Engineer: The target is a tail fiber protein, or one domain of it: MAEYGISTWDANGKYNNYGIKPSVVVGMFSLSTGQVSGSYTFNVPSGYKLSYAISLDEGSSAGDRRKITISGNKITISNAGSSIGADIWPTTKCDVVVFLETA

The starting design is a 72-residue minibinder: EFKIPFKAPTDDRIVSATAELENGNLRITIKFENREKPFTIIIPNAKGFKVGDILQLFDKKGRVLEVFRITN

Modelled complex:
Amino acid sequence: MAEYGISTWDANGKYNNYGIKPSVVVGMFSLSTGQVSGSYTFNVPSGYKLSYAISLDEGSSAGDRRKITISGNKITISNAGSSIGADIWPTTKCDVVVFLETA
Amino acid sequence: EFKIPFKAPTDDRIVSATAELENGNLRITIKFENREKPFTIIIPNAKGFKVGDILQLFDKKGRVLEVFRITN
Repeated sequence: MAEYGISTWDANGKYNNYGIKPSVVVGMFSLSTGQVSGSYTFNVPSGYKLSYAISLDEGSSAGDRRKITISGNKITISNAGSSIGADIWPTTKCDVVVFLETA
Repeated sequence: EFKIPFKAPTDDRIVSATAELENGNLRITIKFENREKPFTIIIPNAKGFKVGDILQLFDKKGRVLEVFRITN
């Protein structure tokens, strides 16, 4: 599998975030089609909090949706049923990249 | 510099990359040669990003492959 990265700049071409680099990625996990449960724990230094990015393949889903919840150093996957809202995703196969941002 | 790693679904070449900011989410769509279905990366609650921001896509050797702007 080929690996890539994306970096960001503001509209004027100036550096628009500080301290977030590939070395601050603290983990990655995959979710299976239909998966609506999971708990993932990370090392979070003082002054930081977890954030995530999700890559969605438009493949099969199992009907129910899943919610991704961050609490402290833990990311939890739960069944969201038919709900639509923040941090609620279709249950497609996907990868989740977990990184730190300043709190 | 903020860097978001990802693993591609194929070894084929990247032929385009676009980004939209919609309802607080940053959606990045990447198209690959010989693959009809696009690959989507979403950053939820993307408060640090604005329309017009510049994205650079690079390979693991650091070569810049695409330069594109956030739209809505």

Where does it sit?

Analyst: Its strands pair backbone to backbone with the target's, along target Ala2 to Trp9 and at target Ile54 and Leu56. Its side chains cover target Tyr4, Ile6, Trp9 and Trp89. Every structure and outcome here is predicted, and none is measured.

Engineer: Swaps are always in the binder, and each step is compared with the baseline, the best design so far. First come Thr40Ile, Ile54Val and Phe58His. Thr40 pairs with target Leu56, Ile54 with target Trp9, and Phe58 lies over target Gly5, Ile6 and Ser7. Would weaker binding be predicted?

Analyst: No, comparable binding is predicted, so the baseline stays. All three keep their backbone bonds, which may explain the tolerance. Val54 loses the packing against target Trp9, while His58 hydrogen-bonds to target Ser7.

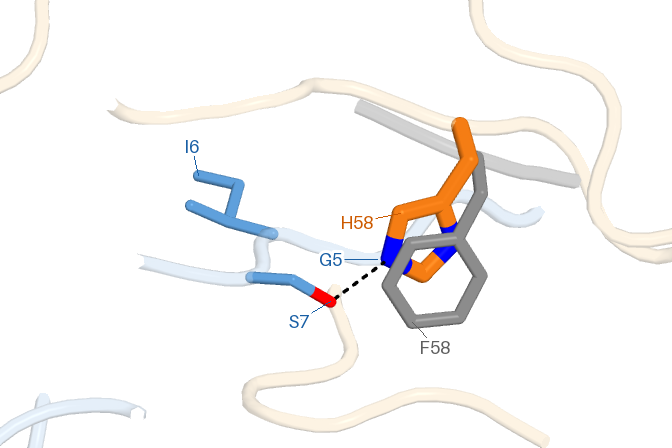
Phe58His, with the old side chain gray, the new one orange, and target Gly5, Ile6 and Ser7 blue. Only one of the repeated predictions is pictured each time, with dashes for its possible hydrogen bonds; the text counts only contacts that most of the models share.

Engineer: Phe2 touches target Asn17 and Phe99, Ala8 meets target Ala2 and Tyr4, and Arg35 forms a salt bridge with target Asp57. Is predicted binding lost with Phe2Ser, Ala8Met and Arg35Leu?

Analyst: No, it's predicted to be preserved, and the baseline stands. The salt bridge and the pairing with target Ala2 disappear, but Ser2 hydrogen-bonds to target Ser7, Tyr15, Asn17 and Pro22, perhaps compensating.

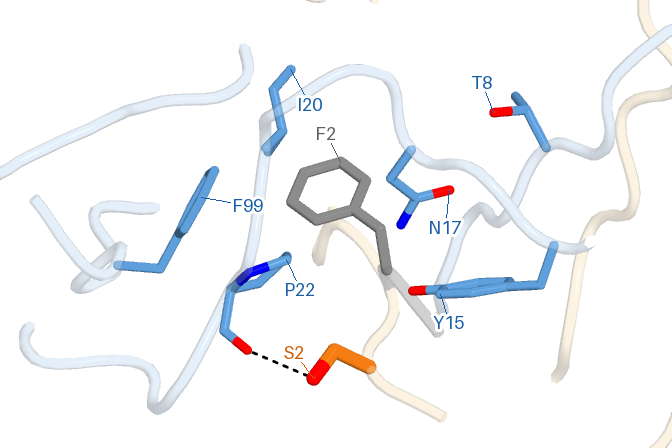
Phe2Ser near target Tyr15, Asn17, Pro22 and Phe99.

Engineer: Say we introduce Ile42Trp, Lys60Ser and Arg69Leu. Ile42 rests against target Leu56 and Trp89, Lys60 grazes target Glu3, and Arg69 bonds to the backbone of target Ala11. Gain, loss, or no real change?

Analyst: No real change is predicted, so none is kept. Trp42 has the same partners, suggesting room for a larger hydrophobic group. Ser60 gains a backbone bond to target Glu3, while Leu69 loses contact.

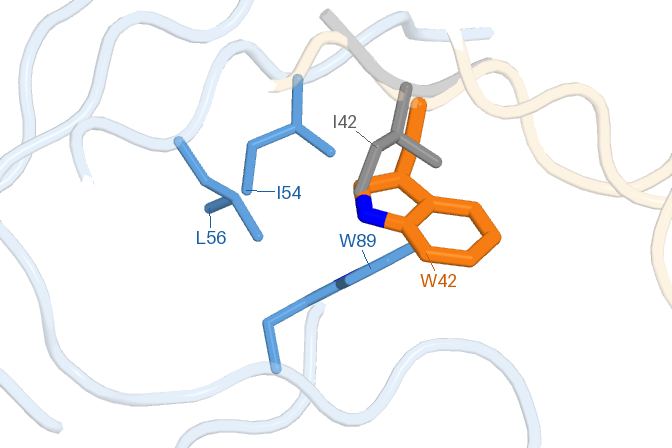
Ile42Trp beside target Ile54, Leu56 and Trp89.

Engineer: Lys37 leans on target Glu58, and Ile43 skims target Tyr52 and Ala53. Is it correct that Lys37Thr with Ile43Val outperforms the baseline?

Analyst: Incorrect; computed performance is on par, and the baseline stays. The variant's placement is uncertain, so contacts can't explain the tie.

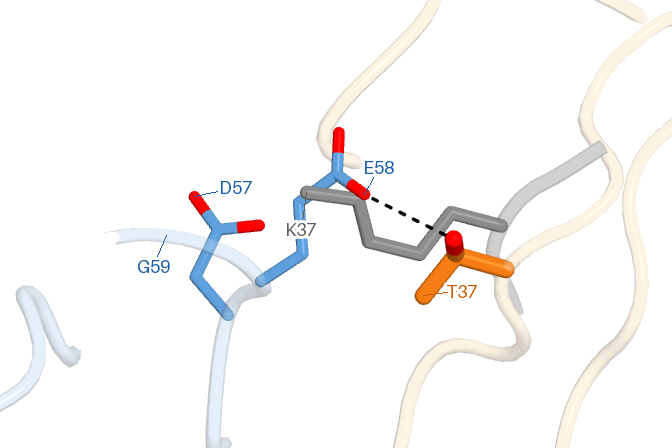
Lys37Thr near target Asp57, Glu58 and Gly59.

Engineer: What would you expect from Phe2Leu and Gln56Leu? Phe2 contacts target Asn17 and Phe99, while Gln56 pairs with target Ser7 and hydrogen-bonds to target Trp9.

Analyst: The expected result is weaker binding, so both are dropped. No reliable structure emerges. Leucine offers neither an aromatic ring nor a hydrogen-bonding amide, and either loss could matter.

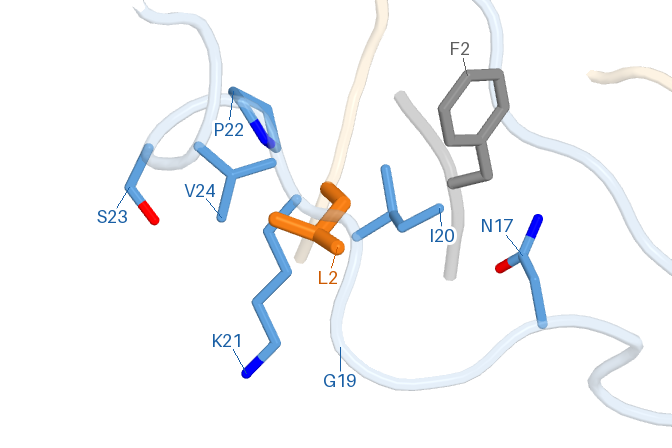
Phe2Leu, overlaid on the earlier pose, near target Asn17, Pro22 and Ser23.

Engineer: Lys7 lies against target Met28, and Ile41 brushes target Ile6, Ile54 and Ser55. Would weaker binding be predicted with Lys7Arg and Ile41Val?

Analyst: No; better binding is predicted, and this becomes the baseline. Arg7 hydrogen-bonds to target Ser30 and forms a salt bridge with target Asp95, while Val41 makes little contact. Arginine's broad, charged tip can engage both partners, a plausible cause, though the swaps aren't separated.

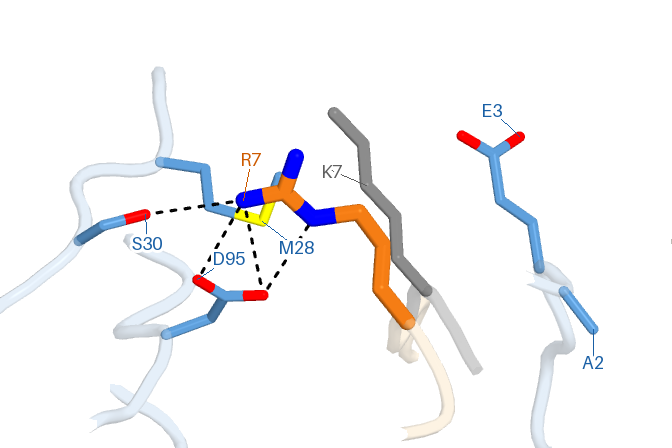
Lys7Arg with target Met28, Ser30 and Asp95.

Engineer: Ile28 touches target Ile6, Pro44 sits against target Tyr52 and Trp89, and Phe58 covers target Gly5 to Ser7. Is predicted binding lost with Ile28Tyr, Pro44Glu and Phe58His?

Analyst: Yes, predicted binding declines sharply, and the swaps are discarded. The pose is unreliable. His58 is tolerated in the first step, so suspicion falls more on tyrosine's bulk or on a charge placed against aromatic rings.

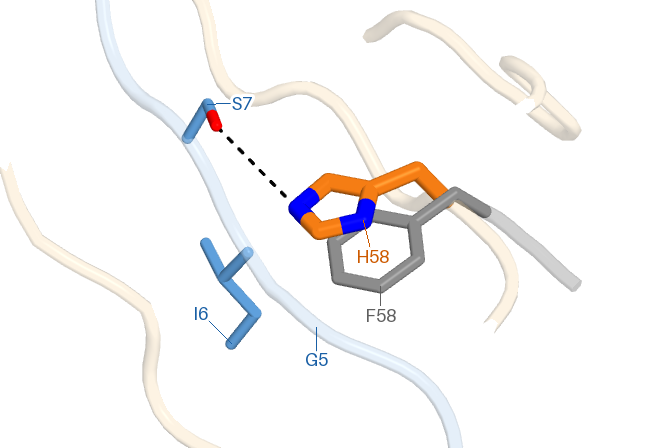
Phe58His beside target Gly5, Ile6 and Ser7.

Engineer: Say we make Pro5Ala, Phe6Ser and Ile54Met. Pro5 contacts target Val97, Phe6 target Tyr4 and Ile6, and Ile54 target Trp9. Gain, loss, or no real change?

Analyst: A large predicted loss, so the baseline holds. The new contacts are uncertain. Shrinking two neighbouring side chains probably strips away hydrophobic packing, but no single swap can be blamed.

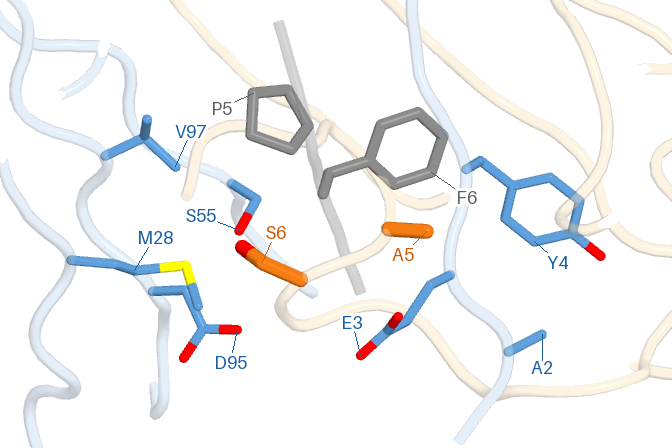
Phe6Ser and Pro5Ala, overlaid on the earlier pose, near target Tyr4 and Val97.

Engineer: Arg7 engages target Ser30 and Asp95, and Gln56 target Ser7 and Trp9. Is it correct that Arg7Lys with Gln56Asn outperforms the baseline?

Analyst: Incorrect; it's predicted to underperform and is set aside. There's no dependable pose. Both side chains get shorter, so either might fall short of its polar partners.

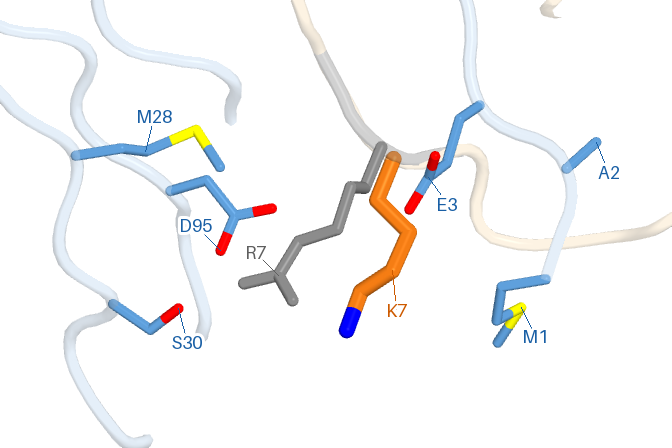
Arg7Lys near target Met28, Ser30 and Asp95.

Engineer: What would you expect from Phe6Ser, Arg35Ala and Ile54Lys? The old residues meet target Tyr4 and Ile6, target Asp57, and target Trp9, respectively.

Analyst: Binding is expected to weaken; nothing carries forward. The binder can't be placed with confidence. Serine at its position 6 again accompanies a decline, though the other swaps remove a charged partner and a branched hydrophobic group.

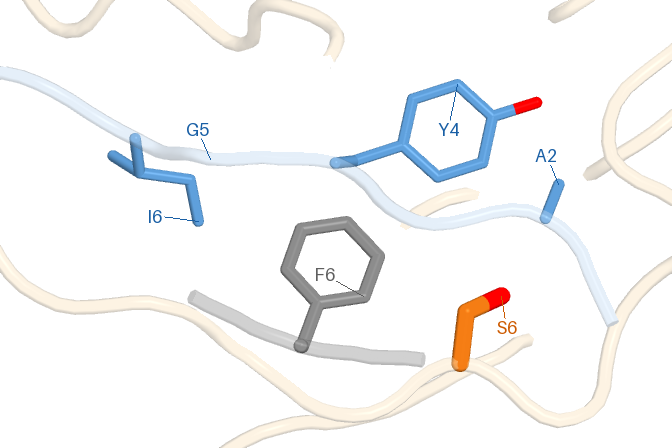
Phe6Ser, overlaid on the earlier pose, beside target Tyr4, Gly5 and Ile6.

Engineer: Leu55 presses on target Ile6 and Thr8, and Gln56 bonds to target Ser7 and Trp9. Would weaker binding be expected with Leu55Val and Gln56Asn?

Analyst: No; better binding is expected, and both join the baseline. Val55 hardly reaches the target. Asn56 keeps its backbone pairing and touches target Trp9 without the hydrogen bond. These contacts don't explain the gain. Still, Asn56 is acceptable here, hinting that Arg7Lys drives their earlier joint decline.

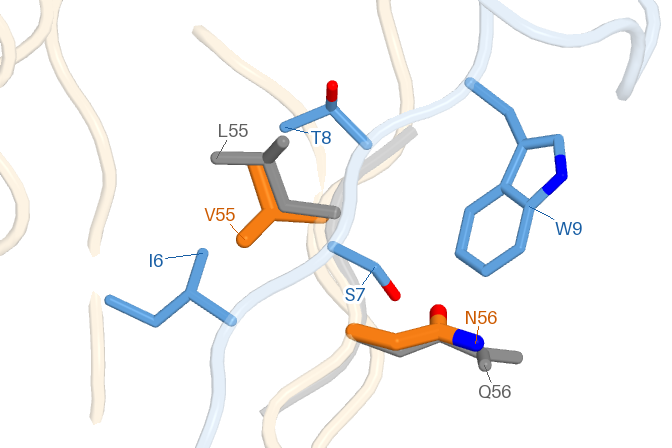
Gln56Asn and Leu55Val along target Ile6, Ser7, Thr8 and Trp9.

Engineer: Phe6 nestles against target Tyr4 and Ile6, while Leu26 only grazes target Thr8. Is predicted binding lost with Phe6Asn and Leu26His?

Analyst: Yes, modelled binding falls steeply, and neither is kept. No trustworthy pose results. Each polar replacement of Phe6 so far accompanies a loss, suggesting that its ring matters, although His26 could also disturb the binder's fold.

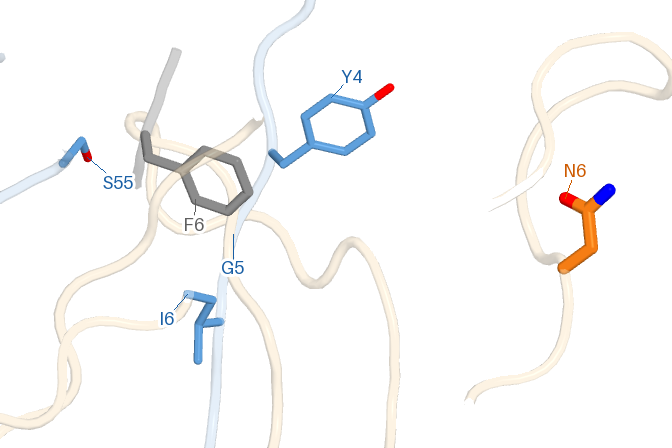
Phe6Asn, overlaid on the earlier pose, near target Tyr4, Ile6 and Ser55.

Engineer: Say we introduce Thr10Phe and Ile14Phe. Thr10 just reaches target Ala2, and Ile14 rests on target Tyr4. Gain, loss, or no real change?

Analyst: A predicted loss, so the baseline stays. Phe10 makes scant contact and Phe14 nothing steady. Binder Ala8 loses its packing, and binder Asp11 its bond to target Ala2. The bulky rings may distort this loop.

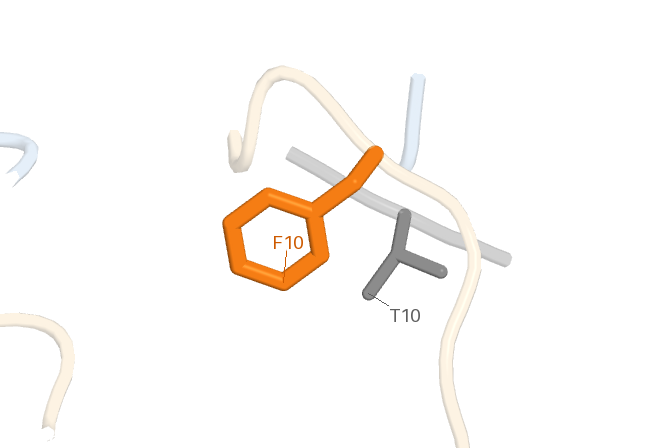
Thr10Phe, with no target residue close enough to be drawn.

Engineer: Lys3 brushes target Ile6 and Ser7, while Lys50 and Phe68 have no lasting target contact. Is it correct that Lys3His, Lys50Arg and Phe68Pro together outperform the baseline?

Analyst: Correct; they're predicted to, and all are adopted. His3 skims target Ile6 and Val25, and the other two stay out of steady contact. Binder Arg69 regains its bond to target Ala11, while binder Lys60 loses one to target Glu3. The contacts offer no clear reason.

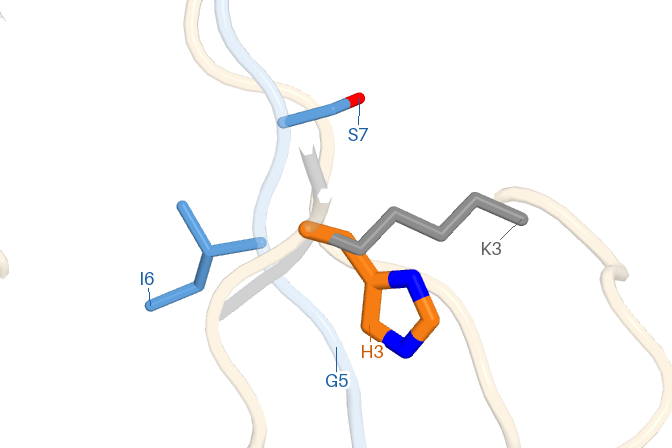
Lys3His near target Gly5, Ile6 and Ser7.

Engineer: What would you expect from Ala8Met, Phe39Lys and Val55Phe? Ala8 pairs with target Ala2, Phe39 covers target Ser55 to Asp57, and Val55 lightly touches target Ile6 to Thr8.

Analyst: Much weaker binding is expected, so all are dropped. Lys39 bonds to target Ser55 and forms a salt bridge with target Asp57, and Phe55 meets target Ile6. But Met8 loses its backbone pairing, and binder Phe2, Pro5 and Phe32 lose packing. Met8 is tolerated in the second step, so the missing ring at 39 or crowding at 55 may matter more.

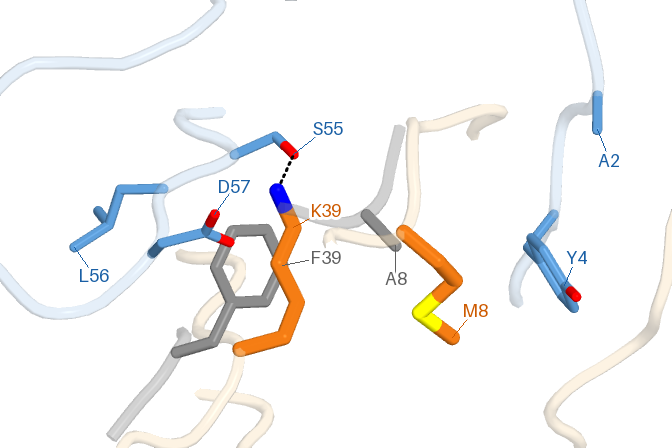
Phe39Lys and Ala8Met with target Ala2, Tyr4, Ser55, Leu56 and Asp57.

Engineer: Leu57 lies against target Ile6, while Lys61 and Arg63 have no stable target partner. Would weaker binding be predicted with Leu57Ile, Lys61Asp and Arg63Lys?

Analyst: No; better binding is predicted, making this the baseline. Ile57 only grazes target Gly5, and Asp61 and Lys63 remain unengaged. Binder Lys60 recovers its backbone bond to target Glu3, though some contacts with target Ala2 and Tyr4 go. A reshaped loop may favor the longer strand pairing.

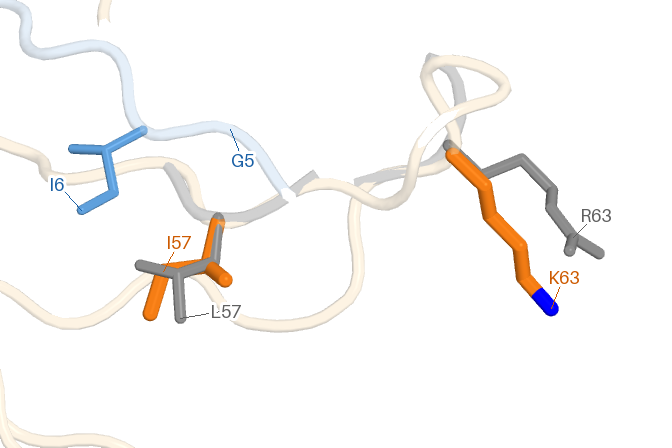
Leu57Ile and Arg63Lys, with target Gly5 and Ile6.

Engineer: Pro5 sits against target Val25 and Val97, and Ile54 both pairs with and leans on target Trp9. Is predicted binding lost with Pro5Phe and Ile54Tyr?

Analyst: Yes, computed binding drops greatly, and the baseline holds. Phe5 meets target Tyr4 and Gly5 instead. Tyr54 still touches target Trp9 but loses the backbone bond, and binder Arg7 leaves target Met28 and Ser30. The large rings probably push the strands out of place.

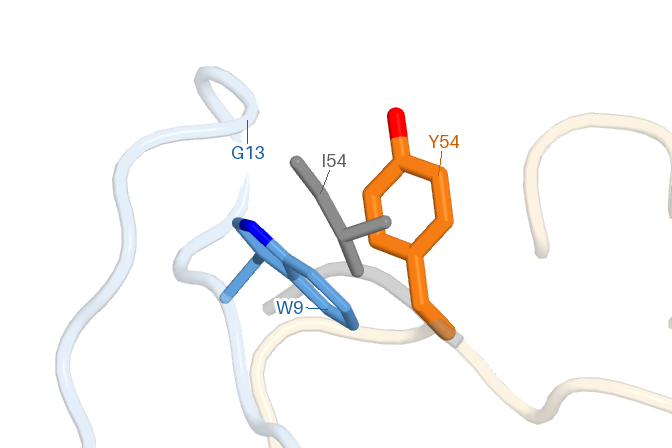
Ile54Tyr near target Trp9 and Gly13, with the old binder overlaid on the new pose.

Engineer: Say we make Arg7Lys, Val41Ile and Arg50Lys. Arg7 engages target Met28, Ser30 and Asp95; Val41 now touches target Ile6, and Arg50 target Tyr18. Gain, loss, or no real change?

Analyst: A large predicted loss, so none is kept. Lys7 rests on target Glu3 instead, Ile41 still meets target Ile6, and Lys50 scarcely reaches target Tyr18. Losing Arg7's polar bonds is the likeliest reason, fitting both earlier steps at that position, though none isolates it.

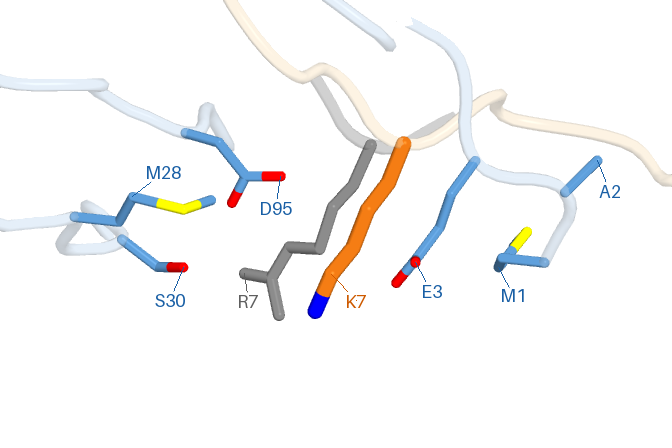
Arg7Lys with target Glu3, Met28, Ser30 and Asp95.

Engineer: Which design is best overall?

Analyst: The one carrying Lys3His, Lys7Arg, Ile41Val, Lys50Arg, Leu55Val, Gln56Asn, Leu57Ile, Lys61Asp, Arg63Lys and Phe68Pro. It's predicted to bind far better than the start, with a confidently modelled interface. Its sequence is: EFHIPFRAPTDDRIVSATAELENGNLRITIKFENREKPFTVIIPNAKGFRVGDIVNIFDKDGKVLEVPRITN

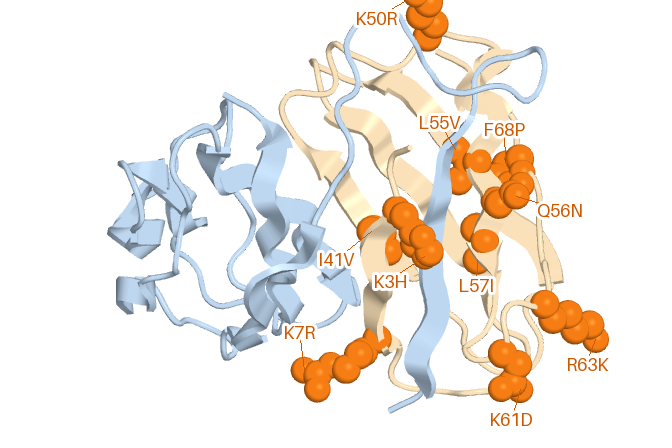
The final complex, with the target pale blue, the binder pale orange, and side chains that differ from the start as orange spheres.

Engineer: What does this target want from a binder?

Analyst: The predictions favor extensive backbone pairing, through binder positions 2, 4, 6 and 8, then 40 and 42, then 54, 56, 58 and 60. On that frame they favor phenylalanine at 6 against target Tyr4 and Ile6, and arginine at 7 reaching target Ser30 and Asp95.

The best design also keeps hydrophobic cover: Pro5 on target Val25 and Val97, Phe39 on target Leu56, Ile42 and Pro44 on target Trp89, and Ile54 on target Trp9. Valine at binder 41 and 55 and isoleucine at 57 accompany gains, perhaps because side chains branched near the backbone suit strands.

The predictions disfavor polar residues at binder position 6, lysine at 7, charges at 39 and 44, and new aromatic rings at 5, 10, 14, 28, 54 and 55. Because the swaps come in groups, these preferences are inferences, best supported at positions 6 and 7.